Researcher: The surface this antibody Fv covers is a largely helical patch of bacterial RNA polymerase sigma-70 factor, with exposed hydrophobic side chains among polar and charged ones.

The target: MNKQITFIDIVKRHRGILYKVITMYCTNDDDKKDLEQEILIQIWKSLSSYNDSYAITTWLYRISMNVAISHYRKTFKKKVTLYD

The starting design: VH: EVKLEESGGGLVQPGGSMKLSCAASGFALRIMLVDWVRQSPEKGLEWVAEIDLKANGGATNYAESVKGRFTISRDDSRSVVYLQMNNLKPEDTGIYYCTGFGLAYWGQGTTLTVSS VL: DIVLTQSPASLAVSLGQRATISCRASESLLYNGNNQLNWFQQKAGQPPKFLIYAASKLFSGVPARFSGSGSGTDFSLIIHPVEEDDTAVYFCQQSASDTLTFGGGTKLEIK

Predicted complex (target, then binder):
């Protein structure tokens, strides 16, 4: 119960960080939705390991960027393969 | 954002059955704890049932007044949660809300009326 | 089941004043160091809206004029200053037990 409330409270408060990262790496709406879902899932999985000694905004940014970079590499790796 | 939309309410006779649906959007349902809550003038707000994430074992829990008659289930691939209601009684009458993330988000509700 | 008793059943408060709504639990709501008590607002014709969790933590997007206090069995929702938009029924709700329960509600009217 509390983990669920805590998760959605954090996401709602800091959604601007997620959106900023998503728009850096995606231009169409379908890719943005896919990336957003991947970011949200990773935040959920990582919530129990969050350490209060770090700023929440820094932690969210790191997770969001790591997911976005991995998503970008998969996307462009596929395109390069198709065009070669 | 999180959107929850209930459907399937209506009029049913005592002893009848009804299945409610809750369609979730805006977040992946598979990370959402879902509860059904009902409301009536006579009993106020009354928690009905809960289903946990499949990743946590998918445990279900029920209010004593509905145990054995109601079954909550989830289909994460279709982003829908169900509430199967059997052997309905007049006291089951009310507005049924689907809720997510530990009652943080609520749908608009669907009305069930159990009457002869 | 844990019984939640709200008082008063209704109150009328002038604009800008302080509203205090009480919730008493039949047993302690303290679990793992946290009070498992939430507050909701319900306006006519709408579903309940989440306000406060863990007795005192304000949910994102809820105005700072809402606050919660209390521990164990005695809790309060405080609205200060009261605005016209605050006309609603307020409910406490506990998650200390596996079987969730709500208070009977308190109707707030603005004079």
């Amino acid at each position: 119960m509390n983990k669920q409330i805590t998760f959605i409270d954090i996401v709602k408060r800091h959604r601007g960080i997620l959106y900023k990262v998503i728009t850096m790496y995606c231009t169409n709406d379908d890719d943005k939705k896919d990336l957003e879902q991947e970011i949200l899932i990773q935040i959920w999985k990582s919530l129990s390991s969050y350490n209060d000694s770090y700023a929440i905004t820094t932690w969210l940014y790191r997770i969001s960027m790591n997911v976005a970079i991995s998503h970008y590499r998969k996307t462009f790796k596929k395109k390069v393969t198709l065009y070669d | 954002e999180v959107k929850l939309e209930e459907s399937g309410g209506g009029l049913v006779q005592p002893g009848g059955s009804m299945k409610l649906s809750c369609a979730a959007s805006g977040f992946a349902l598979r990370i959402m704890l879902v509860d059904w809550v009902r409301q009536s003038p006579e009993k106020g707000l009354e928690w009905v049932a809960e289903i946990d994430l499949k990743a946590n074992g998918g445990a279900t829990n029920y209010a004593e007044s509905v145990k054995g008659r109601f079954t909550i289930s989830r289909d994460d691939s279709r982003s829908v949660v169900y509430l199967q209601m059997n052997n309905l009684k007049p006291e089951d009458t009310g507005i049924y809300y689907c809720t997510g993330f530990g009652l943080a988000y609520w749908g608009q509700g669907t009305t069930l009326t159990v009457s002869s | 089941d844990i019984v939640l008793t709200q008082s008063p059943a209704s109150l009328a408060v002038s604009l800008g004043q302080r509203a205090t709504i009480s919730c008493r639990a039949s047993e302690s709501l303290l679990y793992n160091g946290n009070n498992q008590l939430n507050w909701f607002q319900q306006k006519a014709g709408q579903p309940p809206k989440f306000l406060i969790y863990a007795a005192s933590k304000l949910f994102s997007g809820v105005p700072a004029r809402f606050s919660g206090s209390g521990s164990g069995t005695d809790f309060s929702l405080i609205i200060h200053p009261v605005e016209e938009d605050d006309t609603a029924v307020y409910f406490c709700q506990q998650s200390a037990s596996d079987t969730l329960t709500f208070g009977g509600g308190t109707k707030l009217e603005i004079k």

Modeller: Every structure and binding outcome here is computed, not measured. Numbering is sequential along each chain. Binder residues carry VH or VL; the rest are the target's. The reference is the best design so far.

Researcher: VH A28 in CDR-H1 only grazes Q37, and VH G102 in CDR-H3 brushes M1, Q4 and I5. Is binding lower or higher after VH A28P with VH G102S?

Modeller: Predicted higher, so this becomes the reference. The proline rests against Q37, L40 and I41, while the serine hydrogen-bonds to N2 and contacts I5. Both seem to fill underused space, and either could explain the gain.

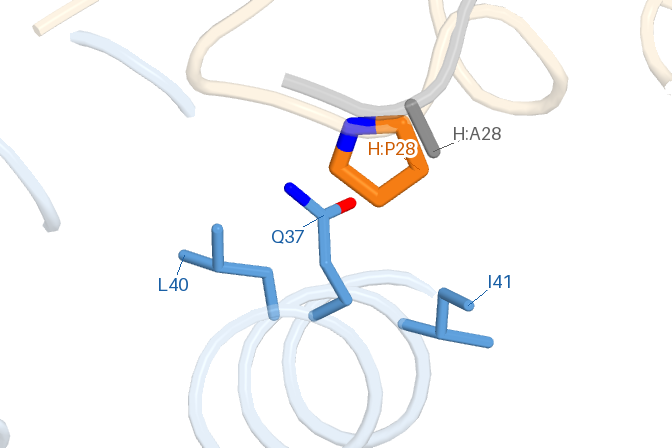
VH A28P beside Q37, L40 and I41, with the old side chain gray, the new one orange and target residues blue. Each close-up shows one of several predicted models, with close polar atoms joined by dashes; some don't hold up in repeat predictions, and the text doesn't count them.

Researcher: VL F59 in CDR-L2 lies against I8, D9 and K12. Is the binder worse after VL F59L?

Modeller: Yes, predicted binding is far worse, and no reliable pose emerges. Leucine is also hydrophobic, so the ring's broad, flat shape probably matters.

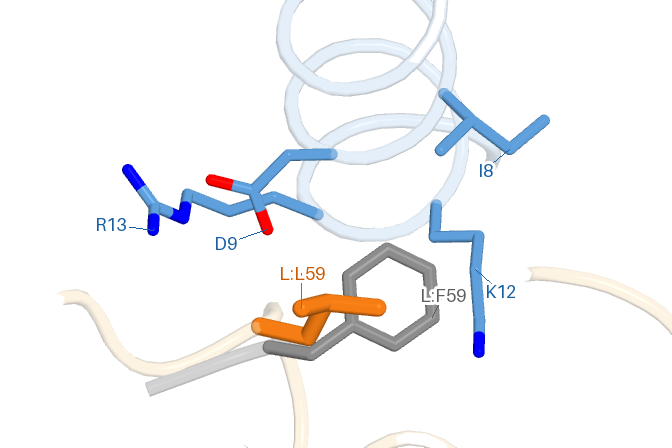
VL F59L with I8, D9, K12 and R13.

Researcher: VH F27 in CDR-H1 covers F7, I8, V11 and L40. Does a variant combining VH F27L with VL F59T outperform the reference?

Modeller: No, it is predicted to underperform badly, with no dependable pose. Two rings leave the interface, but replacing VL F59 alone was already damaging, so the cost of VH F27L is unknown.

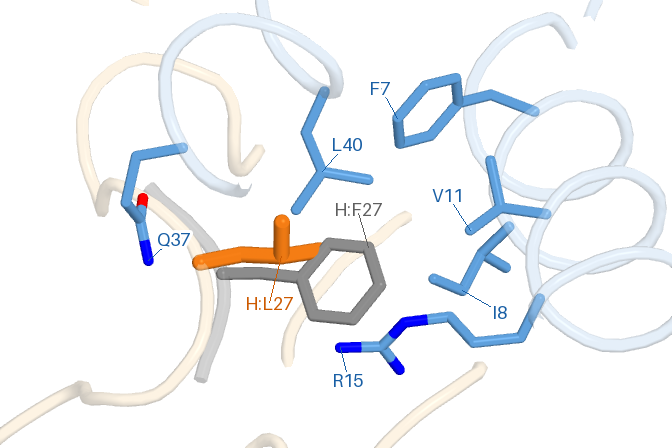
VH F27L laid onto the earlier design's pose, with F7, I8, V11 and L40.

Researcher: VH I31 in CDR-H1 touches F7 and W44, and its backbone hydrogen-bonds to Q4. Does VH I31P make the association less stable?

Modeller: Yes, it is predicted to be less stable. The backbone bond survives, but both aromatic contacts go, and VH P28 loses L40. Proline probably lacks isoleucine's reach and may reshape the loop.

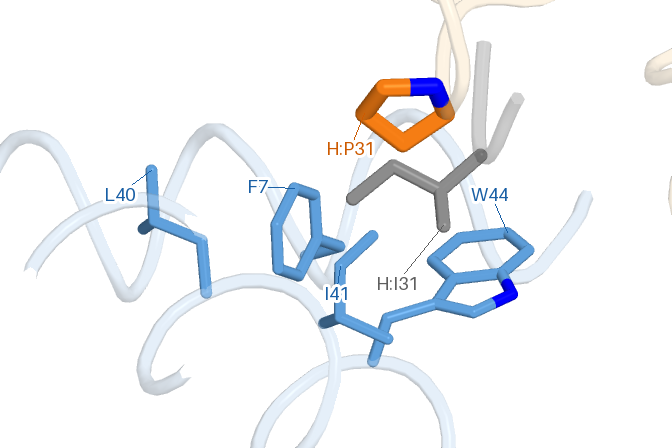
VH I31P with F7, L40, I41 and W44.

Researcher: VH P28 sits on Q37, L40 and I41, and VH I31 on F7 and W44. Does VH P28D with VH I31T weaken or strengthen the association?

Modeller: It weakens the predicted association greatly, leaving no trustworthy pose. Placing a charge and a hydroxyl against mostly oily surface plausibly sheds water without compensation, though the two effects can't be separated.

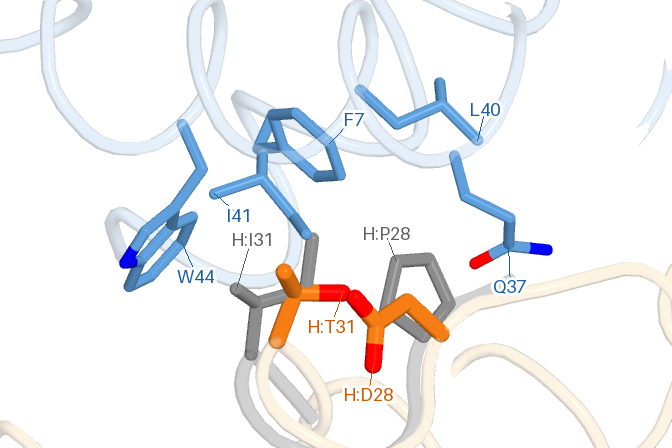
VH P28D and VH I31T laid onto the earlier design's pose, with F7, Q37, L40, I41 and W44.

Researcher: VH F101 in CDR-H3 meets Q4, F7 and I8. Framework residue VL Y53 touches I5 and D9, hydrogen-bonding to the latter. Does VH F101I with VL Y53N cost us binding?

Modeller: Yes, predicted binding is lost, and the Fv docks differently. The isoleucine lands on R62 and N66, while the asparagine skims M24 and Y25. One or both rings may anchor the original pose.

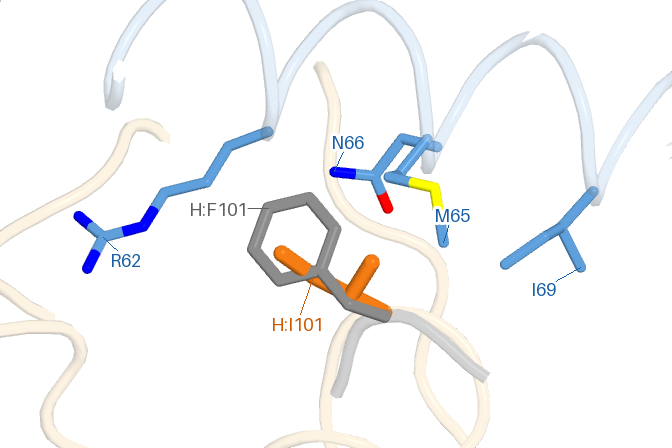
VH F101I with R62, M65, N66 and I69, the old binder laid onto the variant's pose.

Researcher: At those same positions, is binding lower or higher after VH F101H with VL Y53V?

Modeller: Far lower in the prediction, with no convincing pose. Histidine is more polar than phenylalanine, and valine cannot hydrogen-bond to D9 through its side chain; either could be responsible.

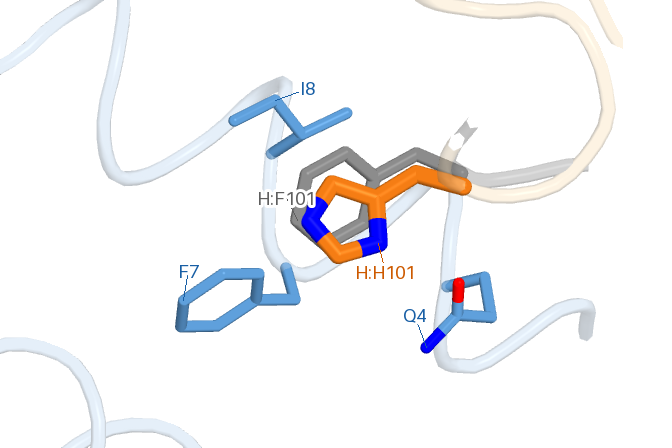
VH F101H laid onto the earlier design's pose, with Q4, F7 and I8.

Researcher: VH R30 in CDR-H1 leans on I41, and VH S102 engages N2 and I5. Is the binder worse after VH R30Q with VH S102G?

Modeller: Yes, it is expected to bind worse. Glutamine keeps the I41 contact, while glycine gives up the N2 hydrogen bond and only brushes M1, Q4 and I5. That makes losing the serine the likelier cause.

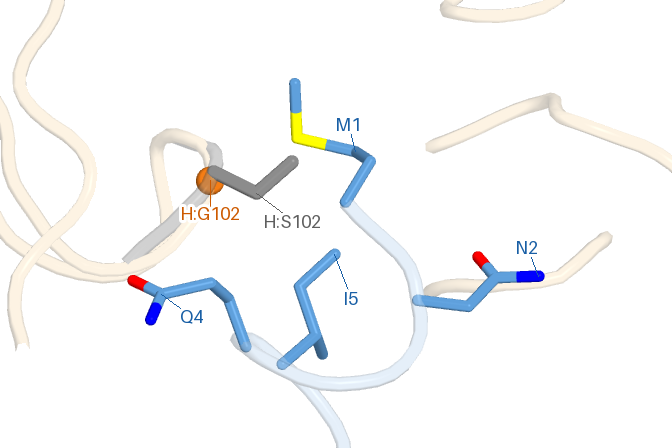
VH S102G with M1, N2, Q4 and I5.

Researcher: Does VH F101V alone, replacing the ring against Q4, F7 and I8, outperform the reference?

Modeller: No, its predicted binding is far poorer. Valine keeps Q4 and I8 but misses F7. VH I31 picks up I41, yet VH F27 loses V11 and L40, and VH R30 approaches the like-charged K45. The ring apparently helps seat the neighboring loop too.

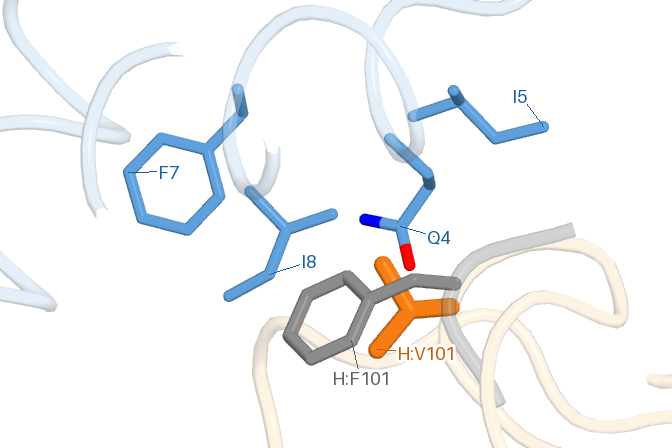
VH F101V with Q4, I5, F7 and I8.

Researcher: VL Y31 in CDR-L1 has no lasting target contact. Does VL Y31K make the association less stable?

Modeller: No, the modelled association becomes more stable, and this is the new reference. Lysine makes no lasting contact either, so the contacts don't explain the gain.

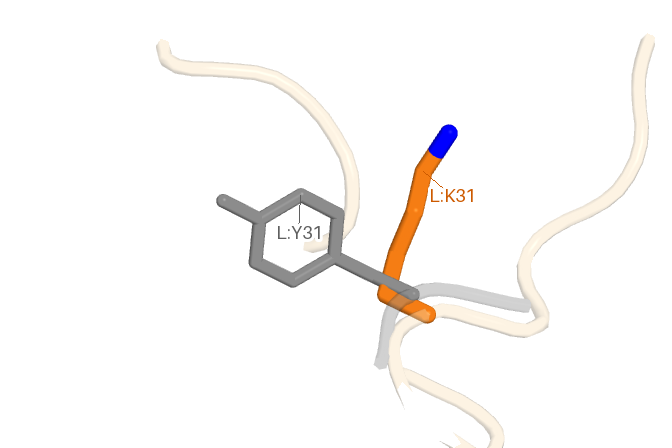
VL Y31K, with no target residue close enough to draw.

Researcher: Nearby, VL N34 just grazes M1. Does VL N34T weaken or strengthen the association?

Modeller: Neither, by prediction, so the reference stays. Threonine grazes M1 too, suggesting that little depends on this peripheral swap.

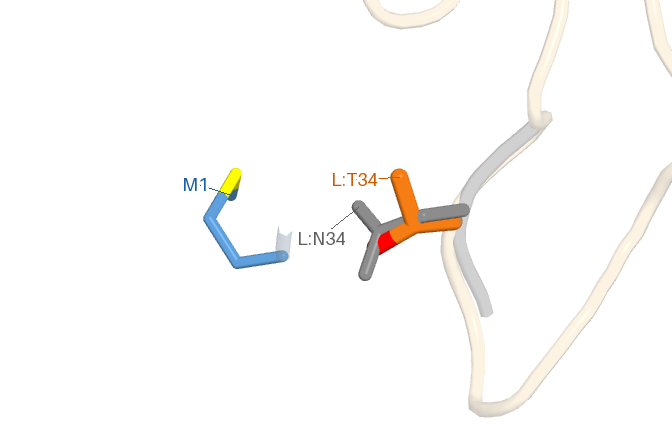
VL N34T beside M1.

Researcher: VH L33 in CDR-H1 touches Q4 and bonds to it through the backbone, while VH F101 meets Q4, F7 and I8. Does VH L33N with VH F101Y cost us anything?

Modeller: No, predicted binding holds, and the reference is unchanged. Both positions keep their contacts. Tyrosine preserves the six-membered ring, and a backbone hydrogen bond needs no particular side chain, which probably explains the tolerance.

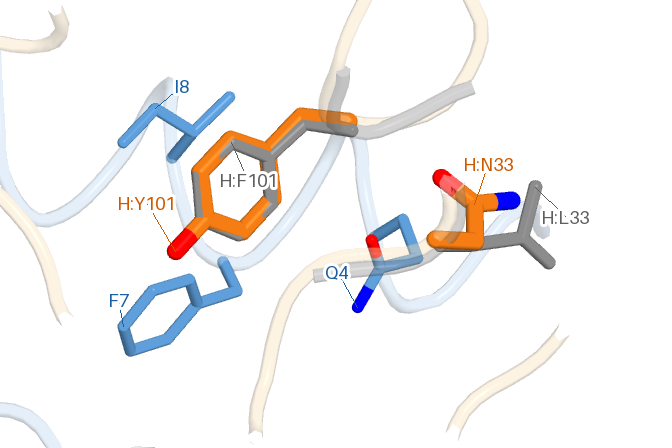
VH F101Y and VH L33N with Q4, F7 and I8.

Researcher: With VH R30 resting on I41, is binding lower or higher after VH R30Q alone?

Modeller: Neither; the prediction is essentially the same, and the reference stands. Glutamine still meets I41, and VH I31 gains L40. The charge seems dispensable, which points to VH S102G as the cause of that earlier loss.

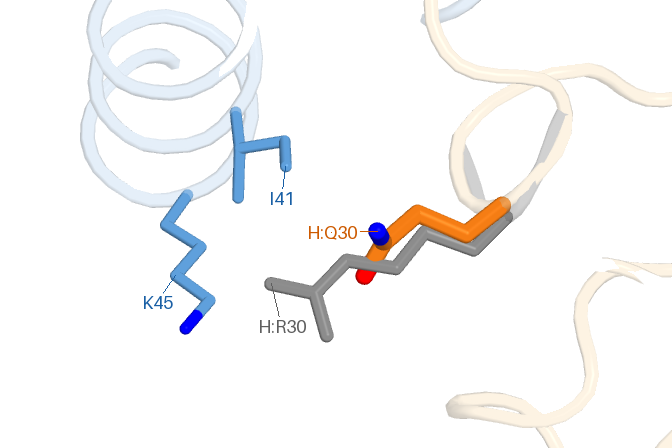
VH R30Q with I41 and K45.

Researcher: VH P28 contacts Q37, L40 and I41, and VH I31 contacts F7 and W44. Is the binder worse after VH P28L with VH I31Y?

Modeller: Yes, far worse as modelled. Leucine retains only I41. Tyrosine keeps W44 and the Q4 backbone bond but trades F7 for I41. VH F27 also loses I8 and V11, and VH R30 loses I41, so the added bulk may displace the loop.

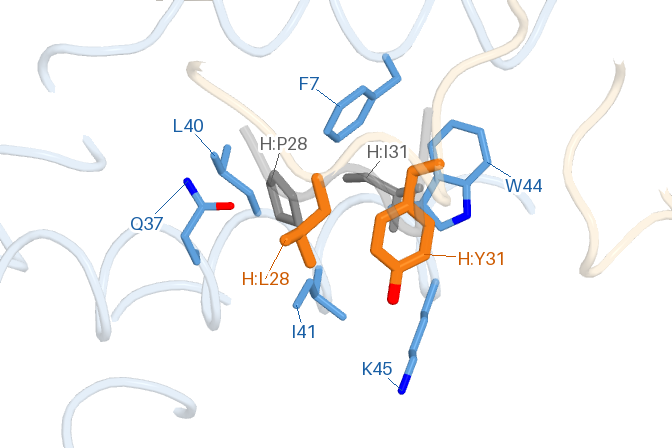
VH I31Y and VH P28L with F7, Q37, L40, I41 and W44.

Researcher: VH R30 touches I41, and VH S102 bonds to N2 and touches I5. Does VH R30G with VH S102T outperform the reference?

Modeller: No, they are predicted to perform alike, so the reference remains. Glycine lets go of I41, while threonine keeps the hydrogen bond and nestles against N2 and I5. The hydroxyl seems the useful feature, though a small gain could mask a small loss.

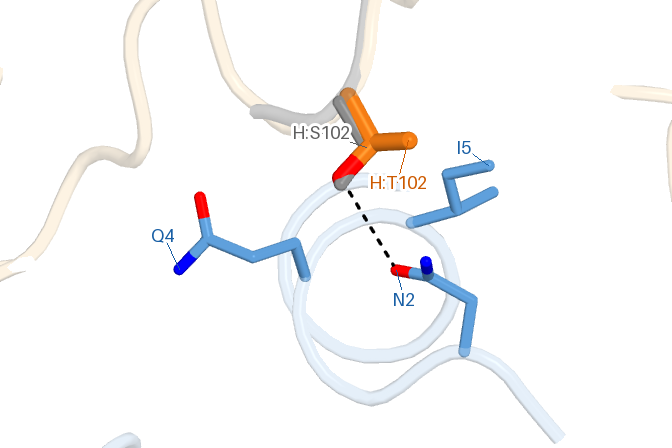
VH S102T with N2, Q4 and I5.

Researcher: VH A104 in CDR-H3 scarcely reaches I8, and VH R30 lies on I41. Does VH R30V with VH A104T make the association less stable?

Modeller: No, it is predicted to become more stable, making this the reference. Valine keeps I41, and threonine fits against I5 and I8. Threonine may fill a gap and valine may suit its oily neighbor, but neither mutation is isolated.

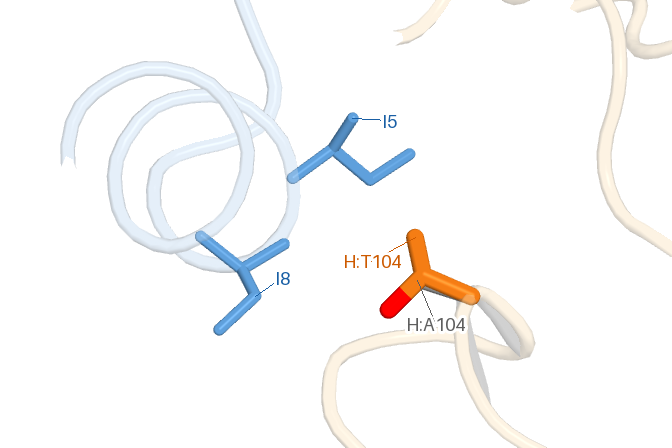
VH A104T with I5 and I8.

Researcher: VH I31 now touches F7, I41 and W44, with its backbone bonded to Q4. Does VH I31V weaken or strengthen the association?

Modeller: It weakens it in the prediction. Valine keeps everything except F7, so isoleucine's extra carbon probably supplies the reach to that ring.

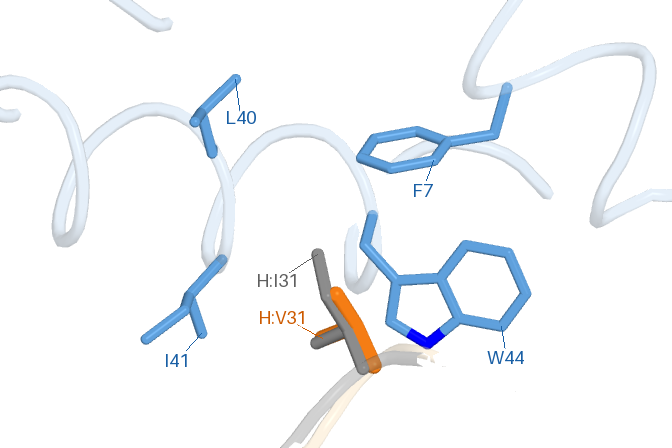
VH I31V with F7, L40, I41 and W44.

Researcher: Which design is best overall, and what does this target want?

Modeller: The best carries VH A28P, VH R30V, VH G102S, VH A104T and VL Y31K. Its modelled interface is confident, and it is predicted to bind far better than the start.

Its sequence: VH: EVKLEESGGGLVQPGGSMKLSCAASGFPLVIMLVDWVRQSPEKGLEWVAEIDLKANGGATNYAESVKGRFTISRDDSRSVVYLQMNNLKPEDTGIYYCTGFSLTYWGQGTTLTVSS VL: DIVLTQSPASLAVSLGQRATISCRASESLLKNGNNQLNWFQQKAGQPPKFLIYAASKLFSGVPARFSGSGSGTDFSLIIHPVEEDDTAVYFCQQSASDTLTFGGGTKLEIK

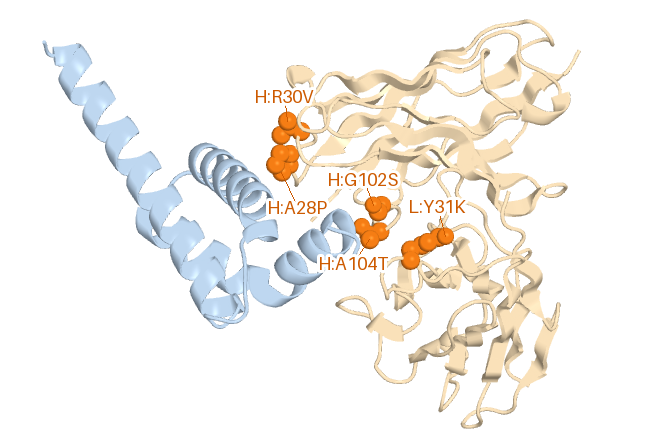
The whole final complex, target pale blue and binder pale orange, with side chains that differ from the start as orange spheres.

Modeller: The predictions favor a close hydrophobic fit around F7 and I8: phenylalanine or tyrosine at VH 101, phenylalanine at VL 59, and isoleucine at VH 31 reaching F7 and W44. VH F27 and VL Y53 also carry the interface, though each was only changed alongside another residue.

Around that core, they favor proline at VH 28 against L40 and I41, serine or threonine at VH 102 bonding to N2, and threonine at VH 104 paired with valine at VH 30. VH 30, VH 33 and VL 34 appear tolerant, and lysine at VL 31 helps for reasons unknown. They disfavor swapping the central rings for smaller side chains, shortening VH I31, and making VH 28 and VH 31 jointly polar or bulky.